Engineer: The target is a YgiT-type zinc finger protein from Nocardioides.

Target sequence: MADVGEFPCVECGSSAVEVLRPHAVDRHGKLVVIRDVPMYECGSCGEVYLTPAVMKELDALVARLIAGGADEAIVHYQAA

Starting minibinder: SLNWEEELKEVLVAFGISPKEAERIIKEMKKKGLSNIEIALAIFSEMVEETGDKNMKKTLEWLEKNVPEDEEEEYMPFIIFIMMKAARKAKRRQ

Analyst: All structures and binding effects discussed here are predictions, not measurements.

Engineer: What does I82E do to the starting binder?

Analyst: It is computed to be unfavorable. Binder I82, in helix 5, rests against target F7 and Y49, and with glutamate there is no reliable bound pose. Burying a charge against those aromatic rings is probably costly. The starting design remains our reference.

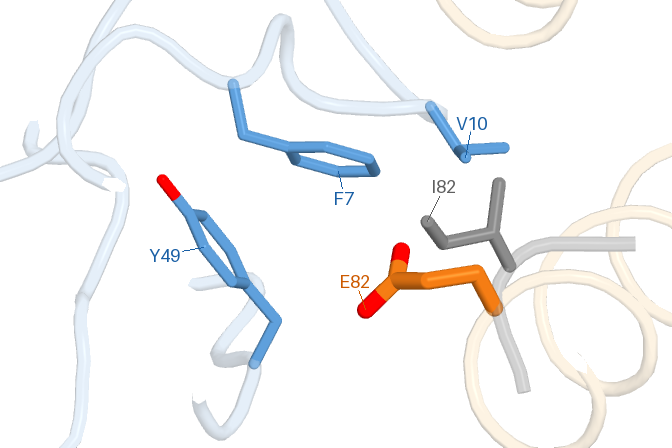
I82E beside target F7, V10 and Y49, with the old side chain gray, the new one orange and target residues blue. The close-ups each come from a single predicted structure, whose polar contacts are dashed; the discussion ignores those that don't recur across predictions.

Engineer: How about K89M, farther along that helix?

Analyst: That is also computed to be unfavorable. Binder K89 lies against target E11 and hydrogen-bonds to the backbone of V10 and E11. Methionine has similar reach but cannot donate those bonds, which may explain why this mutant cannot be placed confidently.

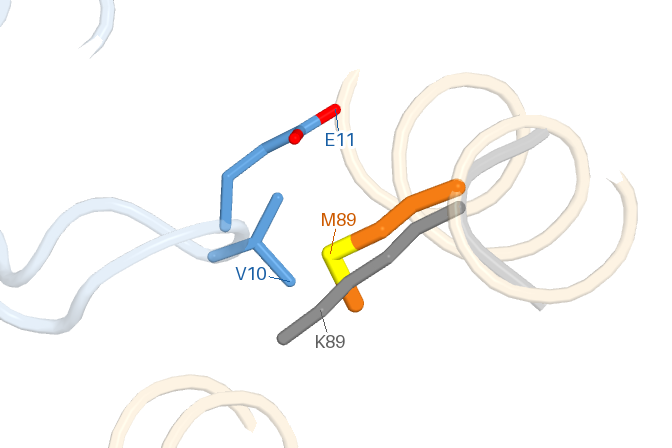
K89M near target V10 and E11.

Engineer: And the combination K89M/R92K?

Analyst: The pair is computed to be unfavorable, with an uncertain pose. Binder R92, also in helix 5, forms a salt bridge with target E11. Lysine preserves that positive charge, but apparently does not make up for the hydrogen-bond donor removed at position 89.

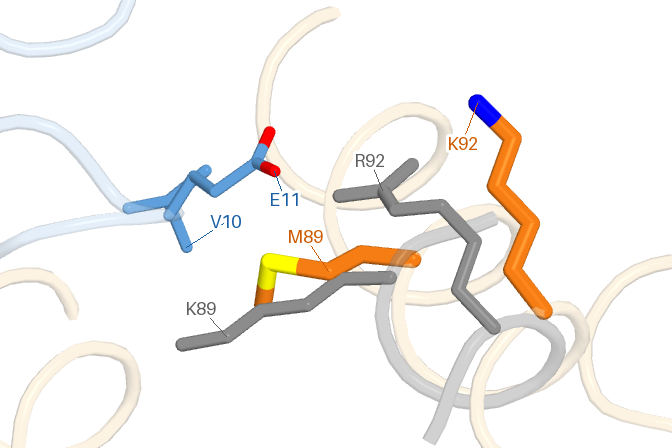
K89M/R92K with target V10 and E11.

Engineer: What happens with E71K/P77N?

Analyst: This mutant is computed to be favorable and becomes the reference. Binder loop position 71 has no steady target contact before or after. In helix 5, P77 only grazes target M55, whereas N77 sits against target T51 and hydrogen-bonds to the A53 backbone, using a polar group that proline lacks.

The pose also shifts. Binder L2 gains contact with target P52 and A53, and binder W4 with P52. Meanwhile, binder N55 loses its bond to the target C12 backbone, and binder M56 and T59 leave target V10 and F7, respectively. The asparagine is a plausible contributor, but neither mutation is tested alone.

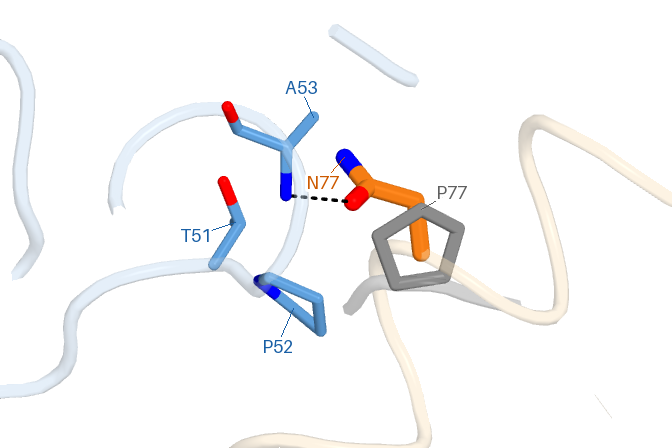
P77N near target T51, P52 and A53, with the old binder laid onto the new pose.

Engineer: What about N36Y in helix 3?

Analyst: Its computed effect is unfavorable. Neither residue has a steady contact with the target. Elsewhere, binder L2 leaves target P52 and A53, binder F81 leaves target F7, and binder Y75 meets target V4. The contacts do not show how position 36 causes this.

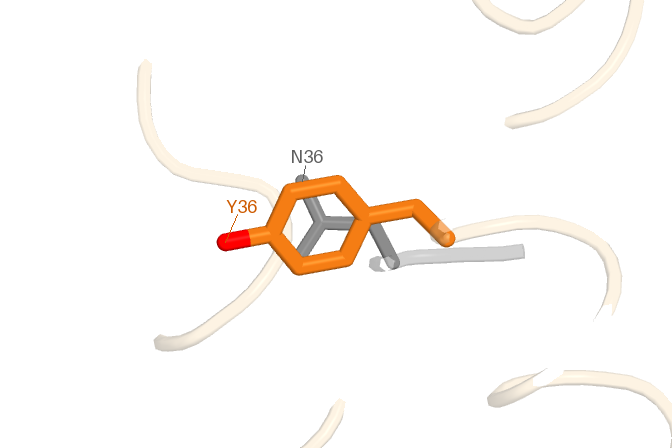
N36Y, with no target residue close enough to draw.

Engineer: How does F78L fare in helix 5?

Analyst: It is computed to be unfavorable. Leucine keeps the phenylalanine's contacts with target V4, F7 and Y40 and adds A2. Binder Y75 and I82 gain packing, but binder L2, W4 and F81 lose target A53, P52 and F7, respectively. A flat ring may fit this partly aromatic patch better than a branched side chain.

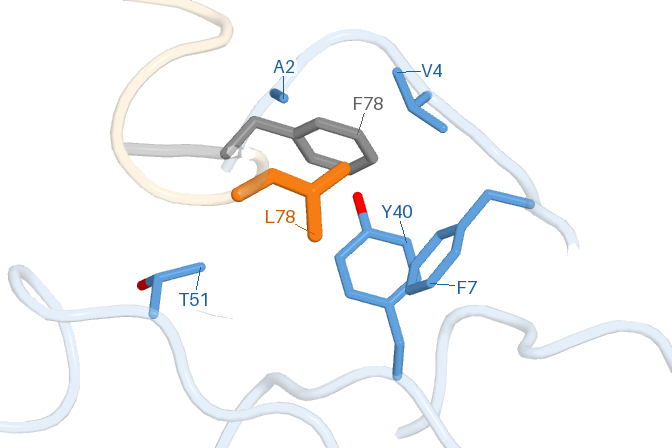
F78L among target A2, V4, F7, Y40 and T51.

Engineer: And E46M in helix 3?

Analyst: The computed result is strongly unfavorable, although neither side chain steadily touches the target. Binder W4 loses target P52 and binder K89 stops packing against target V10, while binder Y75 picks up target A2. These changes do not readily explain so large a penalty.

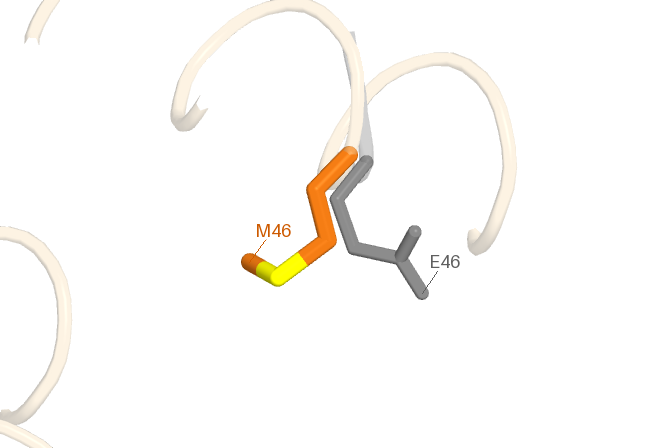
E46M, with no target residue within drawing range.

Engineer: What comes of the loop mutations L2I/D53N?

Analyst: Together they are computed to be strongly unfavorable, leaving no dependable pose. Binder L2 nestles against target P52, A53 and K56, while binder D53 just brushes target V10. Altered branching at position 2 or lost charge at 53 could matter, but their effects cannot be separated.

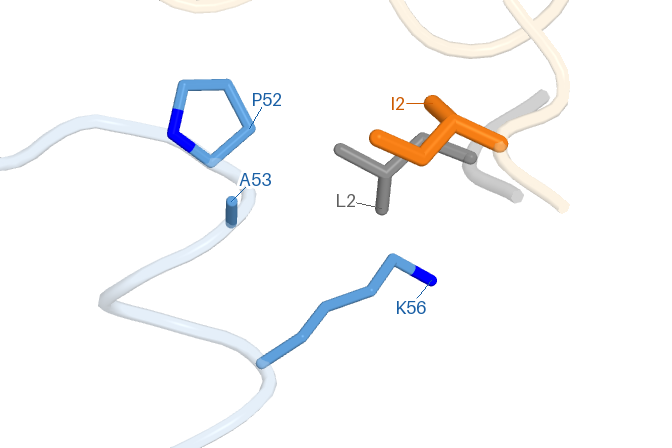
L2I near target P52, A53 and K56, with the mutant laid onto the earlier design's pose.

Engineer: What about K58N/K85Q?

Analyst: This mutant is computed to be strongly unfavorable, and its placement is uncertain. Binder K58, in helix 4, touches target P8 and hydrogen-bonds to the G13 backbone. Binder K85, in helix 5, lies along target E47 and Y49, forms a salt bridge with E47 and bonds to the V48 backbone. Both replacements are shorter and neutral, so either could be responsible.

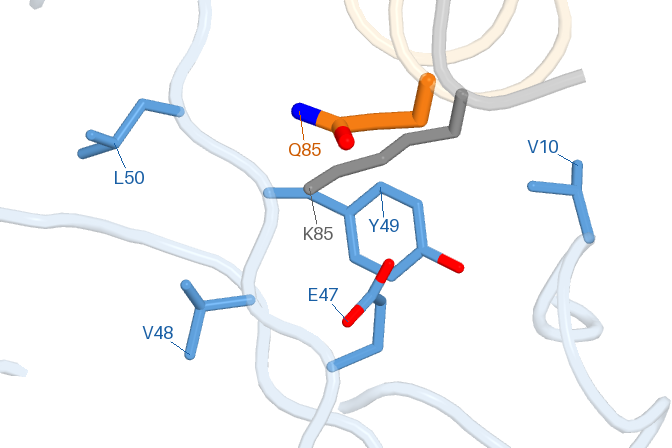
K85Q with target V10, E47, V48, Y49 and L50.

Engineer: How does W62N compare with the reference?

Analyst: It is computed to be strongly unfavorable. Binder W62, in helix 4, covers target V4, F7 and P8. A small, polar asparagine probably cannot cover that nonpolar patch, and no convincing pose emerges.

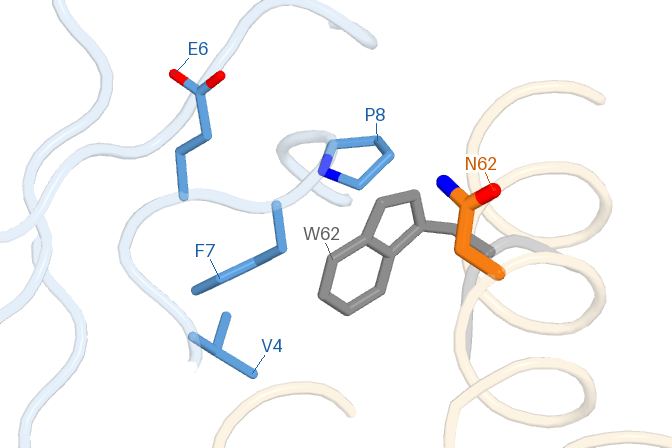
W62N near target V4, E6, F7 and P8, with the mutant laid onto the earlier design's pose.

Engineer: And K85Q by itself?

Analyst: Alone, it is computed to be strongly unfavorable, again without a reliable pose. Glutamine can hydrogen-bond but cannot form the salt bridge to target E47, suggesting that lysine's charge and reach matter. This mutation could account for the K58N/K85Q result, though the effect of K58N remains unknown.

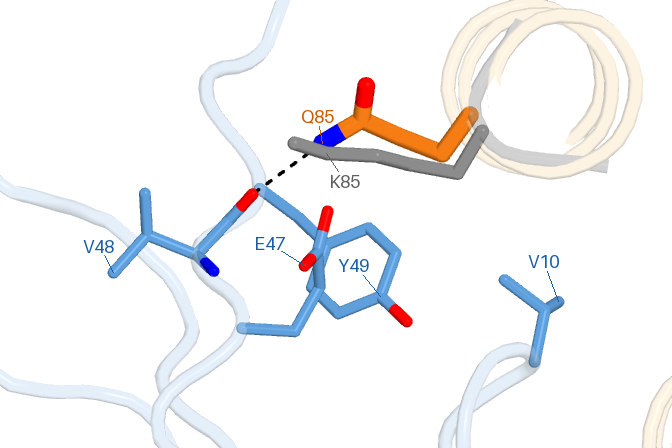
K85Q beside target V10, E47, V48 and Y49.

Engineer: What does K89M/R92Q do?

Analyst: The computed effect is strongly unfavorable, and the pose is unresolved. These replacements remove the groups behind binder K89's bonds to the target V10 and E11 backbone and binder R92's salt bridge to E11. That likely loosens the hold on this target loop. K89M alone is compared with an earlier reference, so the share due to R92Q is unclear.

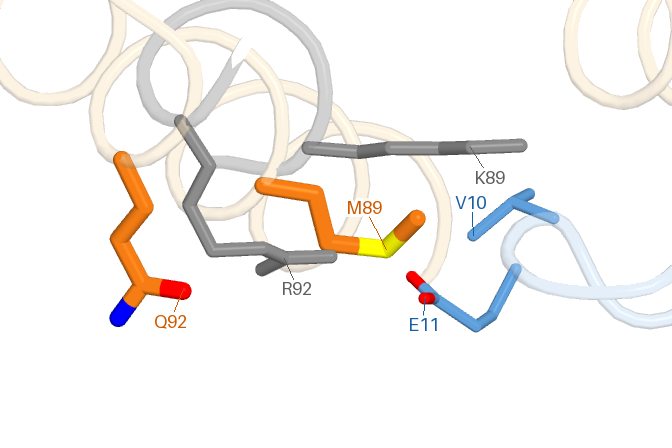
K89M/R92Q near target V10 and E11.

Engineer: How about E74D/I80V in helix 5?

Analyst: That pair is computed to be strongly unfavorable. Binder E74 skims target A2, and D74 skims M1 and A2. Binder position 80 touches target P52 with either residue. Elsewhere, binder W4 and K89 lose packing against target P52 and V10, respectively, while binder Y75 gains target V4. Both side chains shorten, but the contacts explain little of the penalty.

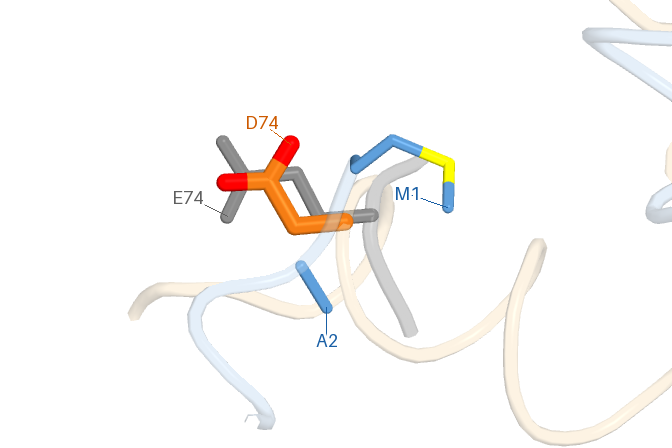
E74D beside target M1 and A2.

Engineer: What happens with F81A in the same helix?

Analyst: It is computed to be favorable and is carried into the reference. Binder F81 contacts target F7, Y40, Y49, L50, T51 and P52, while alanine reaches only T51. However, binder N77 gains a hydrogen bond to target T51, binder E7 meets target P52, and binder Y75 meets target V4.

Removing the ring may let neighboring residues settle more comfortably against the target. Binder W4 and K89 lose the same packing as in E46M and E74D/I80V, so those losses alone do not decide an outcome.

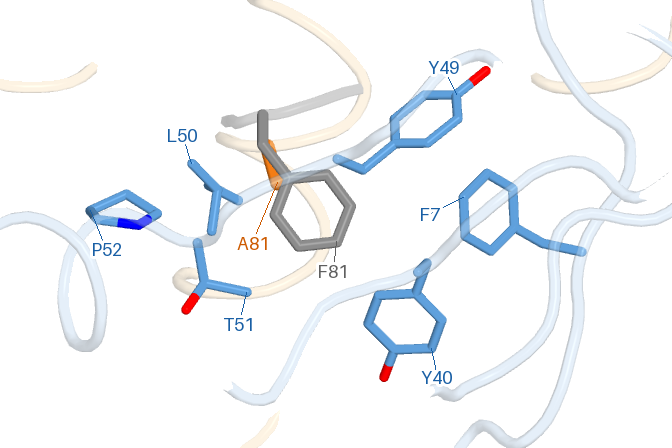
F81A among target F7, Y40, Y49, L50, T51 and P52.

Engineer: And W62F in helix 4?

Analyst: This mutation is computed to be favorable and joins the reference. Phenylalanine retains target F7 and P8 but gives up V4. Binder Y75 also leaves target V4, while binder W4 regains target P52. Taken with W62N, this suggests the site suits an aromatic ring without needing tryptophan's bulk.

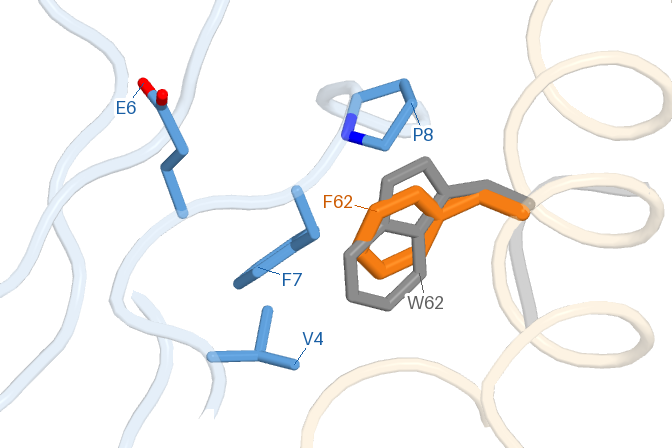
W62F with target V4, E6, F7 and P8.

Engineer: What about S1D at the binder's N terminus?

Analyst: It is computed to be roughly neutral, so serine stays. Both residues only graze target K56, and the added negative charge forms no salt bridge with it.

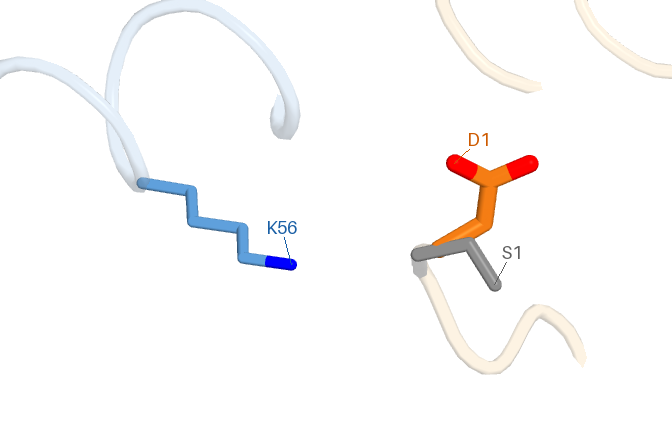
S1D near target K56.

Engineer: How does L2Q/E74Q fare?

Analyst: The combination is computed to be strongly unfavorable. Binder L2 sits against target P52 and A53, whereas glutamine only brushes them and K56. Binder W4 also loses target P52. Binder position 74 goes from no steady contact to a glancing one with target M1 and A2. Lost nonpolar packing around P52 is a plausible cause, but E74Q may contribute.

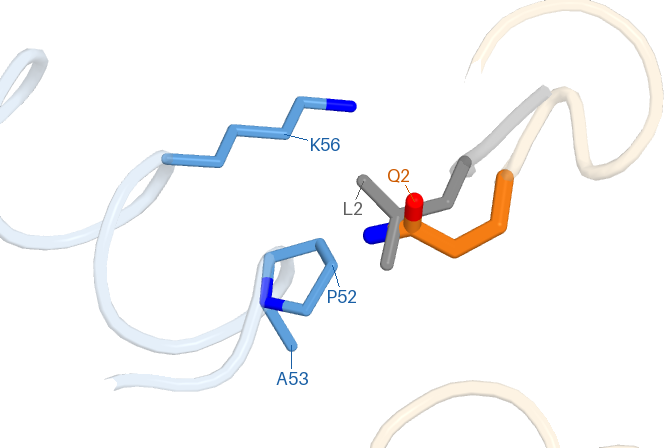
L2Q beside target P52, A53 and K56.

Engineer: What does N55D do in helix 4?

Analyst: Its computed effect is about neutral, and the reference keeps asparagine. Aspartate stays against target E11, C12 and G13 but loses the hydrogen bond to the E11 backbone. That particular bond appears to add little.

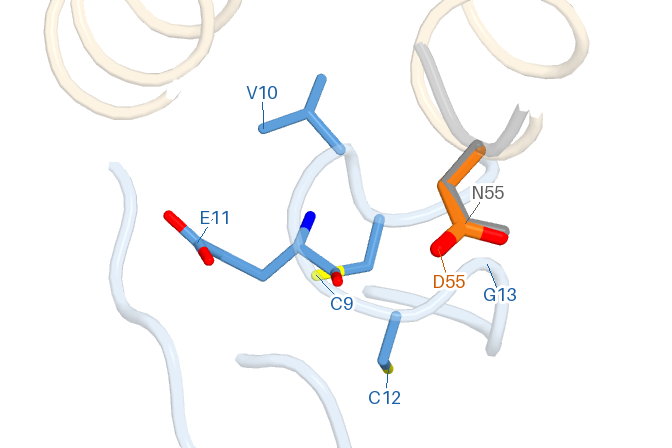
N55D with target C9, V10, E11, C12 and G13.

Engineer: And F62Y/Y75F?

Analyst: The pair is computed to make little difference and is not kept. Binder Y62 preserves packing with target F7 and P8 and adds a hydrogen bond to the E6 backbone. Binder position 75, in helix 5, has no steady contact either way. The new bond may merely repay the cost of taking a hydroxyl out of water, or the mutations may offset each other.

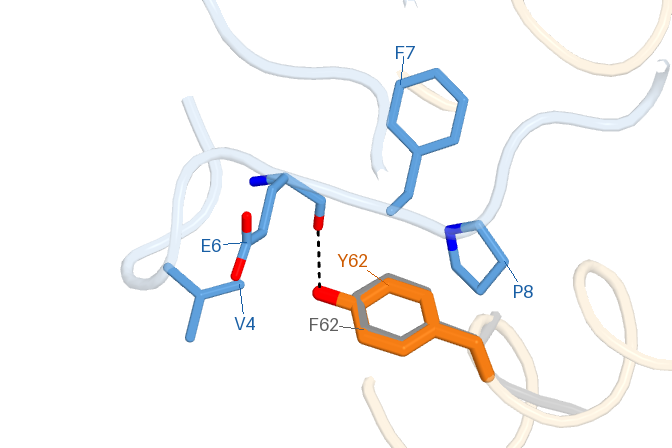
F62Y near target V4, E6, F7 and P8.

Engineer: Which design is best overall?

Analyst: The one carrying W62F/E71K/P77N/F81A, which is computed to be far more favorable than the start and has a confidently predicted interface.

Final sequence: SLNWEEELKEVLVAFGISPKEAERIIKEMKKKGLSNIEIALAIFSEMVEETGDKNMKKTLEFLEKNVPEDKEEEYMNFIIAIMMKAARKAKRRQ

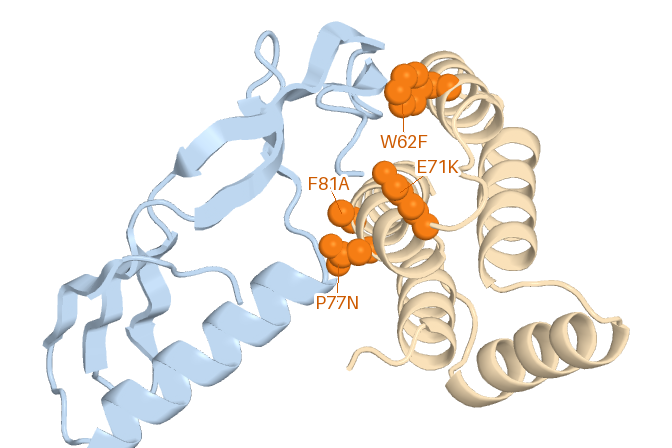
The whole final complex, with the target pale blue, the binder pale orange and side chains that differ from the start as orange spheres.

Engineer: What does this target want from a binder?

Analyst: The predictions favor nonpolar cover around target F7, supplied by a single aromatic ring at binder position 62, phenylalanine at 78 and isoleucine at 82. They also favor long, positive side chains along helix 5: binder K85 for target E47 and the V48 backbone, and binder K89 for the target V10 and E11 backbone. Binder R92 pairs with target E11, though its contribution is not isolated.

Around target T51, P52 and A53, the preferred design has a small alanine at binder position 81, a hydrogen-bonding asparagine at 77 and nonpolar packing from L2, W4 and I80. Of these, only position 81 is tested alone.

The predictions argue against a negative charge at binder position 82, a small polar residue at 62, a bulky ring at 81 and neutral replacements for the lysines at 85 and 89. They also favor keeping binder N36 and E46, even though neither steadily touches the target.